Student: The target is phosphoribosylformylglycinamidine synthase subunit PurS.

Target sequence: MTTEIEIQVGLKSGMADPEGVNVKKALDLLGFDSVKKVDSVKCYRIIIDKNEAEAIKESEEICKKLLANPVVHEYSISVAK

Starting binder: SKKAEAASILLKMIFGEIEGIVESLALSGKTKSEARKILKVWIEVDLEDHKKYIGKFAQMIYDFAEEKIQEIFALYQ

The two are predicted to dock like this:
Amino acid sequence: MTTEIEIQVGLKSGMADPEGVNVKKALDLLGFDSVKKVDSVKCYRIIIDKNEAEAIKESEEICKKLLANPVVHEYSISVAK
Amino acid sequence: SKKAEAASILLKMIFGEIEGIVESLALSGKTKSEARKILKVWIEVDLEDHKKYIGKFAQMIYDFAEEKIQEIFALYQ
């Protein structure tokens, strides 16, 4: 049985996001004045050969060991369908 | 070898992340001293998680971080 997991990794609150800032600046130049902030988020879709409960557990370890660093990142894990 | 390949992949990922983190810290208005402290803790986490593969490269990683602090903060002065 396989489970598709979605992991979103972003910067912690208080960390400036150069990519998001640059996108925001470009939007201002293009006339999208109602946009207040842009935050970039890296999204990983991972196919795990386990049931949902075990796939979520493994995904937490993947984030802790590789995809995220608690000093600067926050992340979320969900089942994608 | 597979161990050497894993170390190479991890080092490339770590170096790329360091550049992004340094840019974020400079843009956030941190001082170089504050950035060094934050990066030291960040690197310690990755070294602990992967020490069997990259532990012997610790000084190389710290040196790269210092180089990027000097380089990137000069752009954001």

Tutor: All structures and binding effects here are computed, not measured, and may be mistaken.

Student: On the binder's second helix, Trp42 packs against target Asn69, Val71 and Val72, and its backbone hydrogen-bonds to Asn69. Would W42F be expected to beat the starting design at binding?

Tutor: Probably not; they look even. Phenylalanine keeps all those contacts, so a smaller aromatic ring seems sufficient. The starting design remains the template, the best so far, on which each mutation is made.

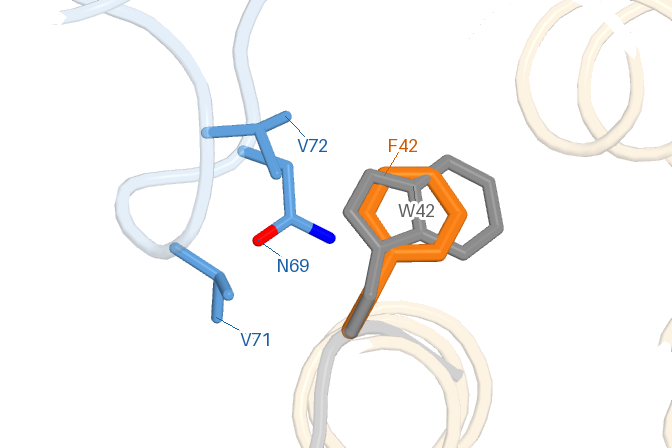
W42F, with the old side chain gray, the new one orange, and target Asn69, Val71 and Val72 blue. The close-ups each come from a single predicted structure, whose polar contacts are dashed; the text follows the consensus of the predictions, so the two can differ.

Student: Leu27, on the binder's first helix, rests against target Ala16, Pro18 and Val21. Is L27F likely to hurt the interaction?

Tutor: Yes, it likely hurts badly. No reliable bound arrangement emerges, so contacts cannot explain the loss.

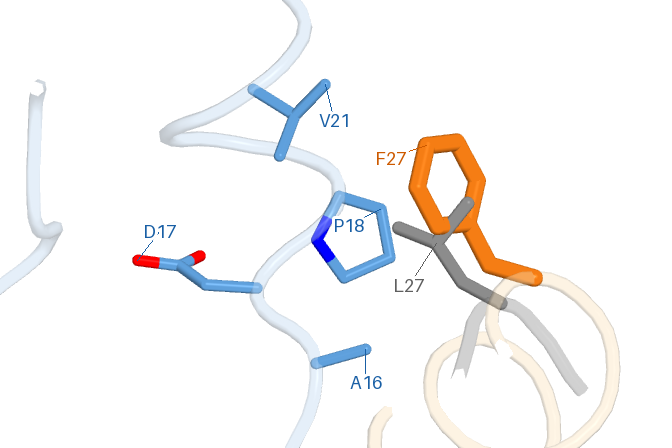
L27F beside target Ala16, Asp17, Pro18 and Val21.

Student: Binder Asp49, on the second helix, only grazes target Lys64 and Lys65. Is D49R predicted to be a stronger binder?

Tutor: Yes, it is predicted to be stronger, and it becomes the template. Arginine hydrogen-bonds to the target backbone at Lys64, Lys65, Leu66 and Ala68, and lies against Lys65 and Leu66. Its long, donor-rich side chain probably suits the carbonyls exposed where a target helix ends, although binder Asp46 loses its bond to target Asn69.

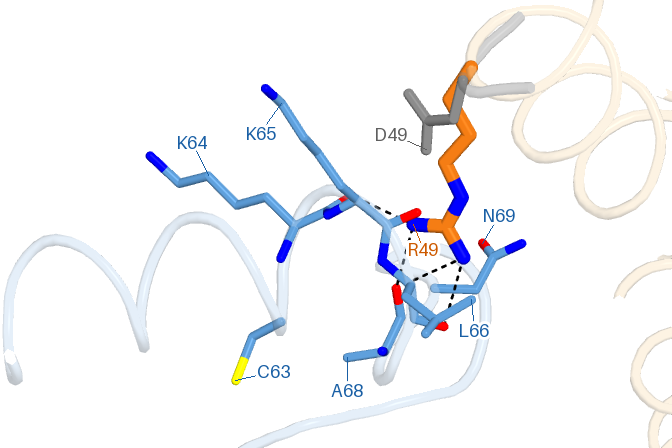
D49R with target Lys64, Lys65, Leu66 and Ala68.

Student: Ile21, in the binder's first helix, contacts target Val72. If I21M were made, would predicted binding suffer?

Tutor: Yes, it is expected to suffer. Methionine still reaches Val72, but binder Val41 leaves target Val71, and binder Arg49 loses its bonds to target Lys65 and Leu66. Branched isoleucine may seat the helices better.

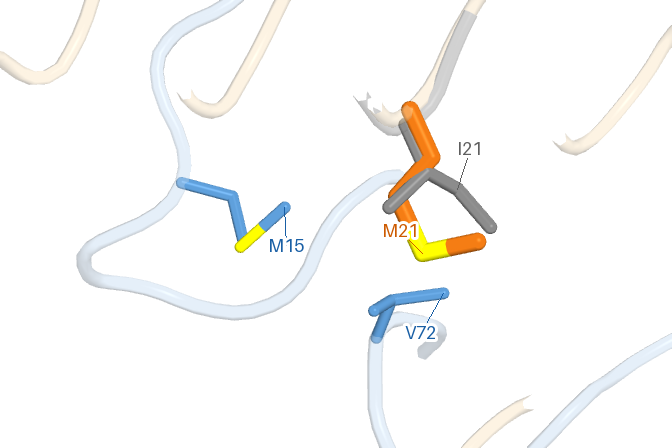
I21M near target Met15 and Val72.

Student: Binder Val45, on the second helix, sits against target Asn69. Do the predictions make V45S worth synthesizing for its expected affinity?

Tutor: No, it is predicted to bind far worse. Serine hardly reaches Asn69, and binder Arg49 loses part of its hold. Binder Glu17 and Asp46 gain bonds to target His73 and Asn69, respectively, but these apparently cannot replace valine's nonpolar packing.

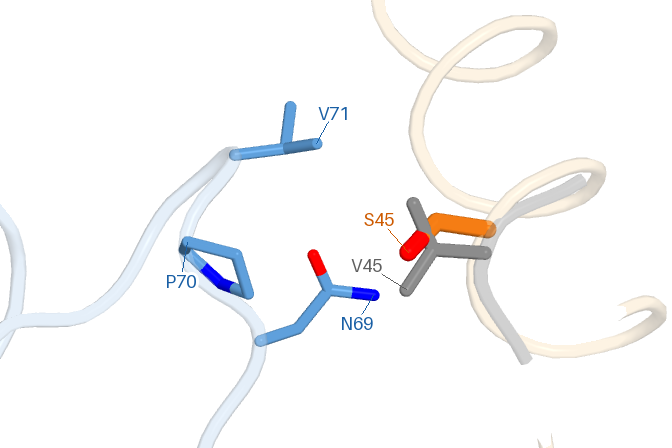
V45S beside target Asn69, Pro70 and Val71.

Student: Back at binder Leu27, which covers target Ala16, Pro18 and Val21, would L27Y outdo the template?

Tutor: Probably not; it is expected to fall short. Tyrosine keeps those contacts, but binder Ser28 and Arg49 lose hydrogen bonds to the target backbone. Taken with phenylalanine, this suggests aromatic rings are too bulky here.

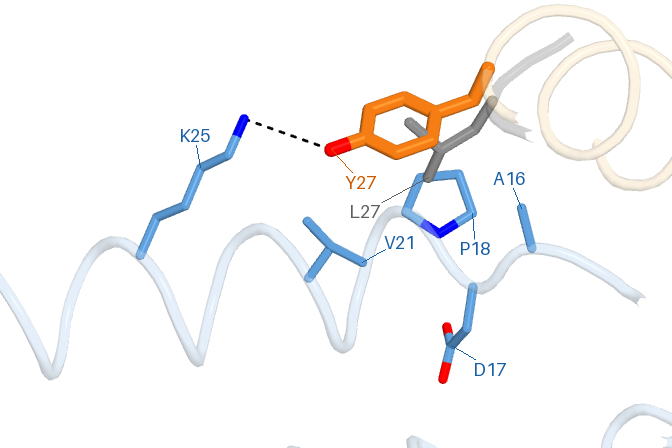
L27Y with target Ala16, Pro18, Val21 and Lys25.

Student: Binder Arg49 bonds to the backbone of target Lys64, Lys65, Leu66 and Ala68. Is R49L likely to harm the interaction?

Tutor: Yes, severe harm is expected. The modelled complex is too uncertain to read contacts from, though leucine's side chain cannot supply those hydrogen bonds.

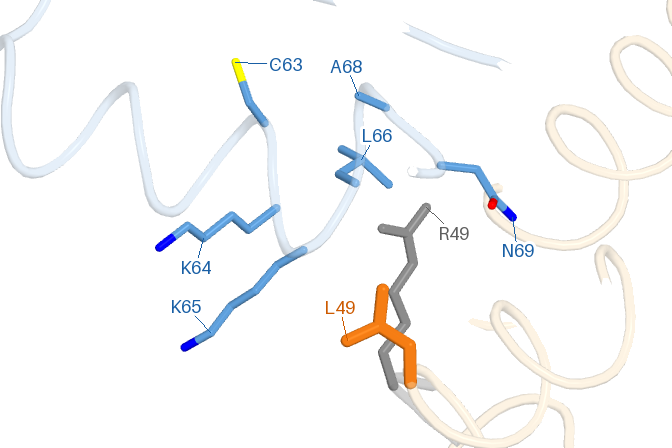
R49L alongside target Cys63 to Leu66, Ala68 and Asn69.

Student: Asp46, on the binder's second helix, now just brushes target Asn69. Is D46E computed to bind more strongly?

Tutor: Yes, much more strongly in the prediction, so it joins D49R in the template. Glutamate hydrogen-bonds to Asn69, probably because its extra methylene brings the carboxylate within comfortable reach. The gain comes despite binder Arg49 losing its bond to target Lys65.

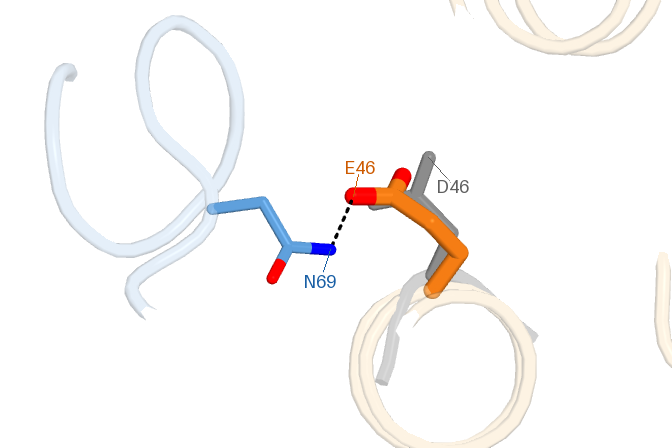
D46E next to target Asn69.

Student: Binder Arg49 still bonds to the backbone of target Lys64, Leu66 and Ala68. Would modelled binding suffer with R49K?

Tutor: Yes, it is expected to weaken. Lysine touches target Lys65 but keeps only the bond to Ala68. The charge is unchanged, so arginine's ability to bridge several carbonyls seems to matter.

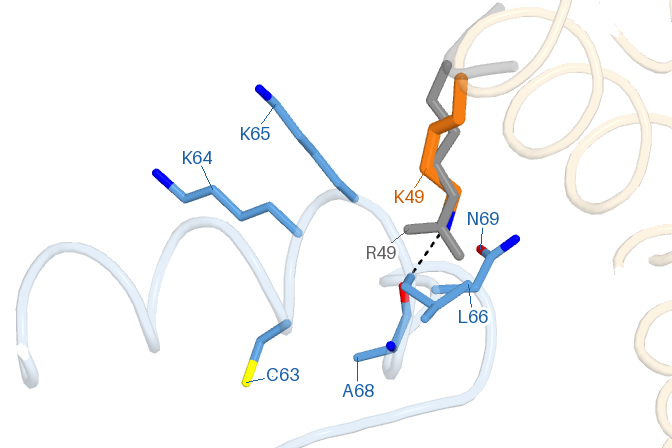
R49K near target Lys64, Lys65, Leu66 and Ala68.

Student: Next along the helix, binder His50 hydrogen-bonds to the backbone of target Lys65. Going by predicted affinity, is H50A worth making?

Tutor: No, it is expected to bind much worse. Alanine makes no lasting target contact, and binder Leu27 and Arg49 lose some packing, although binder Ser28 gains a bond to target Gly14. Histidine may be an anchor that steadies the wider interface.

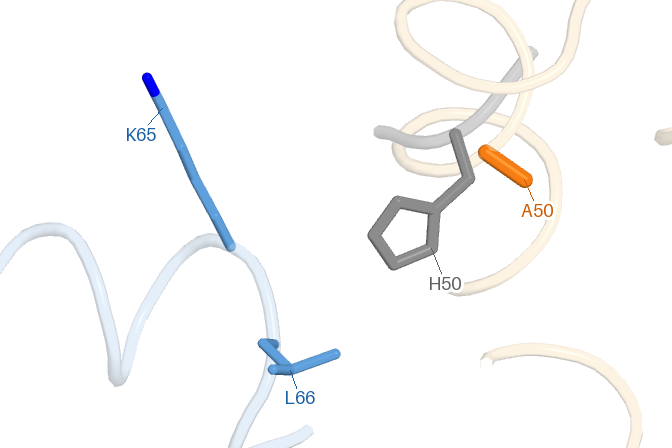
H50A beside target Lys65 and Leu66.

Student: Ser24, on the binder's first helix, hydrogen-bonds to the backbone of target Ala16. If built, would S24A beat the template?

Tutor: Probably not; it is predicted to bind less well. Alanine meets target Pro18, but that small contact seems a poor trade for a hydroxyl bonded to the target loop.

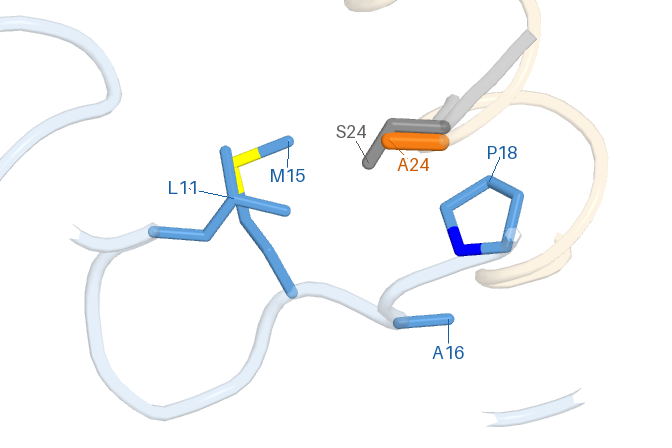
S24A with target Leu11, Met15, Ala16 and Pro18.

Student: A turn further on, binder Ser28 also bonds to the backbone of target Ala16. Is S28M likely to hurt?

Tutor: Yes, the predicted loss is large. Methionine lies against target Met15 and Ala16 without the hydrogen bond, while binder Leu25 and Val41 lose contact with target Met15 and Val71, respectively. Its bulk may shift the binder.

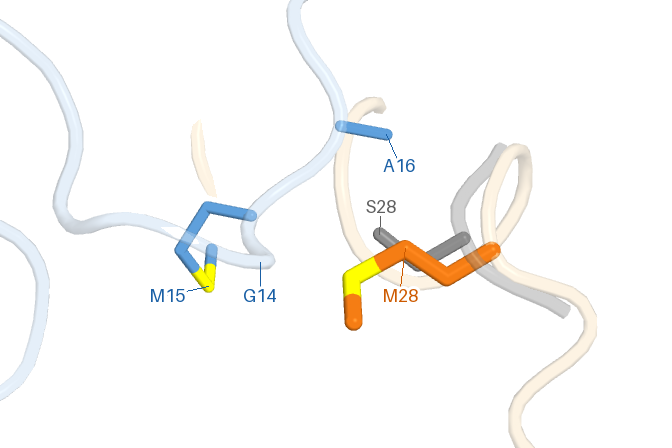
S28M beside target Gly14, Met15 and Ala16.

Student: Gly20, in the binder's first helix, has no consistent target contact. Is G20Y expected to be a stronger binder?

Tutor: Yes, it is computed to be stronger, and the template takes it on. Tyrosine packs against target Leu11 and Pro18, and hydrogen-bonds to target Asp17 and the Glu19 backbone. It apparently fills unused space with both a ring and a hydroxyl, outweighing some packing lost by binder Leu25 and Leu27.

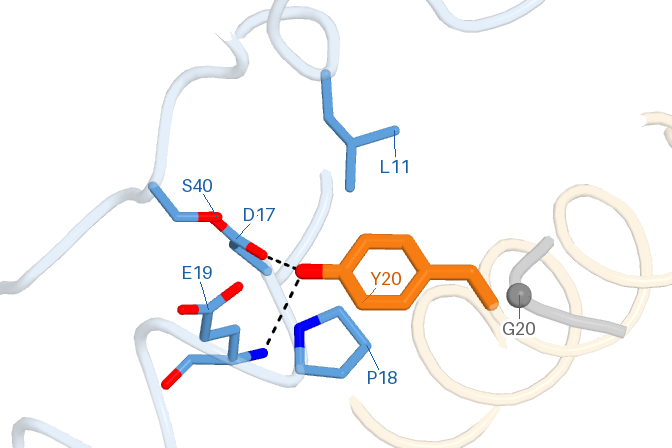
G20Y among target Leu11, Asp17, Pro18 and Glu19.

Student: Binder Ser28 retains its bond to target Ala16. If S28A were made, would predicted binding suffer?

Tutor: Yes, it likely would. Alanine only skims target Gly14 and Ala16. Binder Leu25 and Leu27 regain their packing, but binder Tyr20 leaves target Leu11. Since small and large replacements both fall behind, serine's hydroxyl is probably what counts.

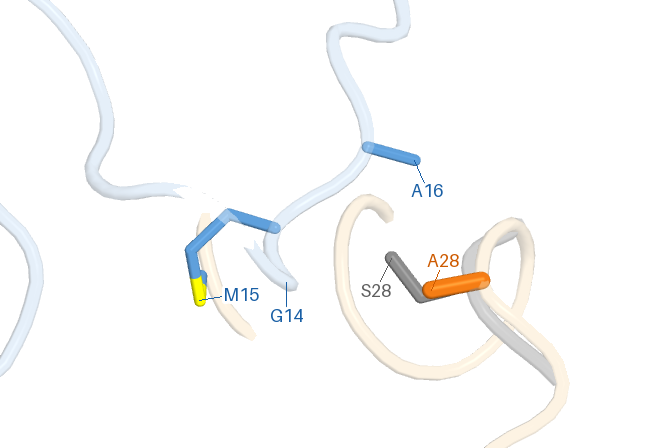
S28A near target Gly14, Met15 and Ala16.

Student: Binder Ile38, on the second helix, scarcely reaches target Val71. Judging by computed affinity, is I38V worth synthesizing?

Tutor: Probably not; predicted binding looks unchanged, so isoleucine stays. Valine makes only glancing contact with target Val71 and Val72, suggesting a peripheral position.

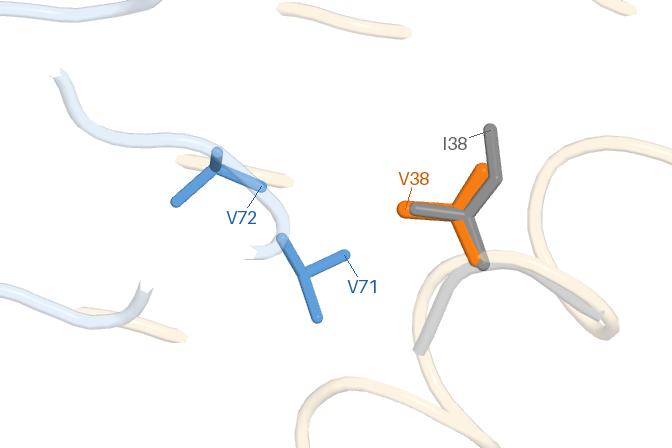
I38V beside target Val71 and Val72.

Student: Binder Arg49 still bridges the backbone of target Lys64, Leu66 and Ala68. Is R49Q predicted to bind better than the template?

Tutor: No, it is expected to fall short. Glutamine touches target Lys65 but makes none of those bonds, probably because it is shorter and has fewer donors.

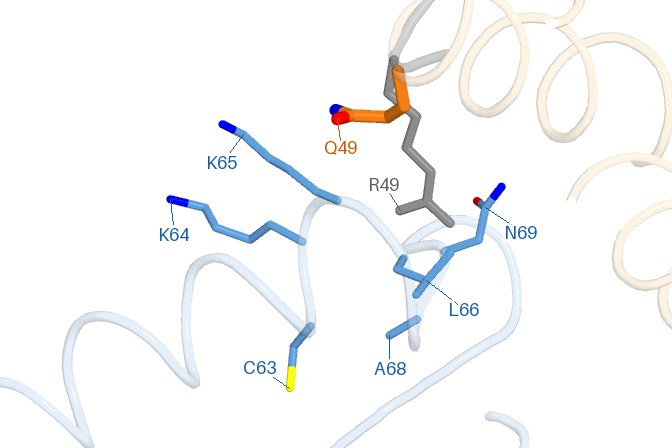
R49Q with target Lys64, Lys65, Leu66 and Ala68.

Student: Binder Glu46 hydrogen-bonds to target Asn69. Is E46K likely to damage the interaction?

Tutor: Yes, heavy damage is predicted. Lysine bonds to the backbone of target Leu66 instead, and binder Arg49 loses both its bond and its packing there. Besides giving up Asn69, lysine may compete with the like-charged arginine.

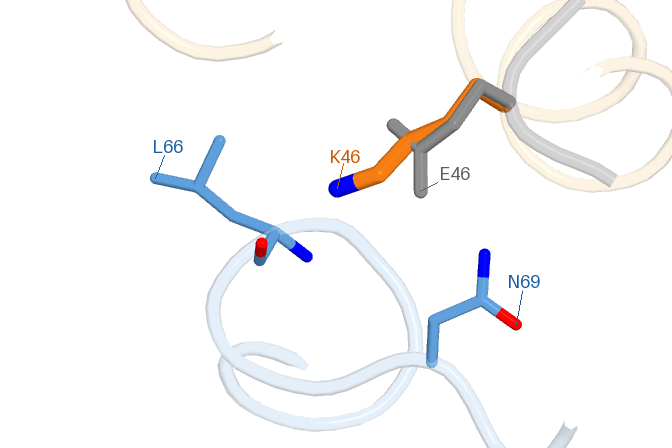
E46K near target Leu66 and Asn69.

Student: Glu17, on the binder's first helix, hydrogen-bonds to target His73. Is E17H predicted to be a stronger binder?

Tutor: No, it is expected to bind about as well, so glutamate stays. Histidine makes little contact with His73, suggesting that the bond adds little.

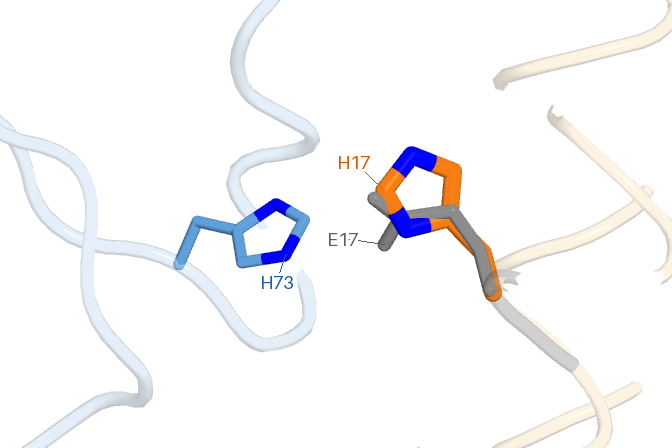
E17H next to target His73.

Student: Which design comes out best overall?

Tutor: G20Y/D46E/D49R, which has a confidently modelled interface and is predicted to bind far better than the start.

Its sequence: SKKAEAASILLKMIFGEIEYIVESLALSGKTKSEARKILKVWIEVELERHKKYIGKFAQMIYDFAEEKIQEIFALYQ

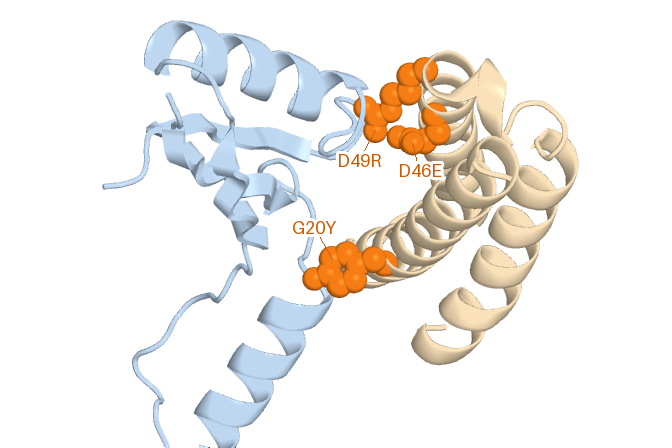
The final complex, with the target pale blue, the binder pale orange and the G20Y/D46E/D49R side chains as orange spheres.

Student: What does this target want from a binder?

Tutor: The predictions favor hydrogen bonds to its backbone in two places. On the binder's second helix, Arg49 and His50 hold the helix end around target Lys65, while nearby Glu46 and nonpolar Val45 engage target Asn69. On the binder's first helix, the small hydroxyl side chains of Ser24 and Ser28 hold target Ala16, and Tyr20 adds a ring and hydrogen bonds around target Pro18.

Branched nonpolar residues suit binder positions 21 and 27, whereas 17, 38 and 42 tolerate the replacements tried. The predictions argue against aromatics at 27, methionine at 21, serine at 45, lysine or the shorter aspartate at 46, and giving up the hydrogen-bonding side chains at 24, 28, 49 or 50.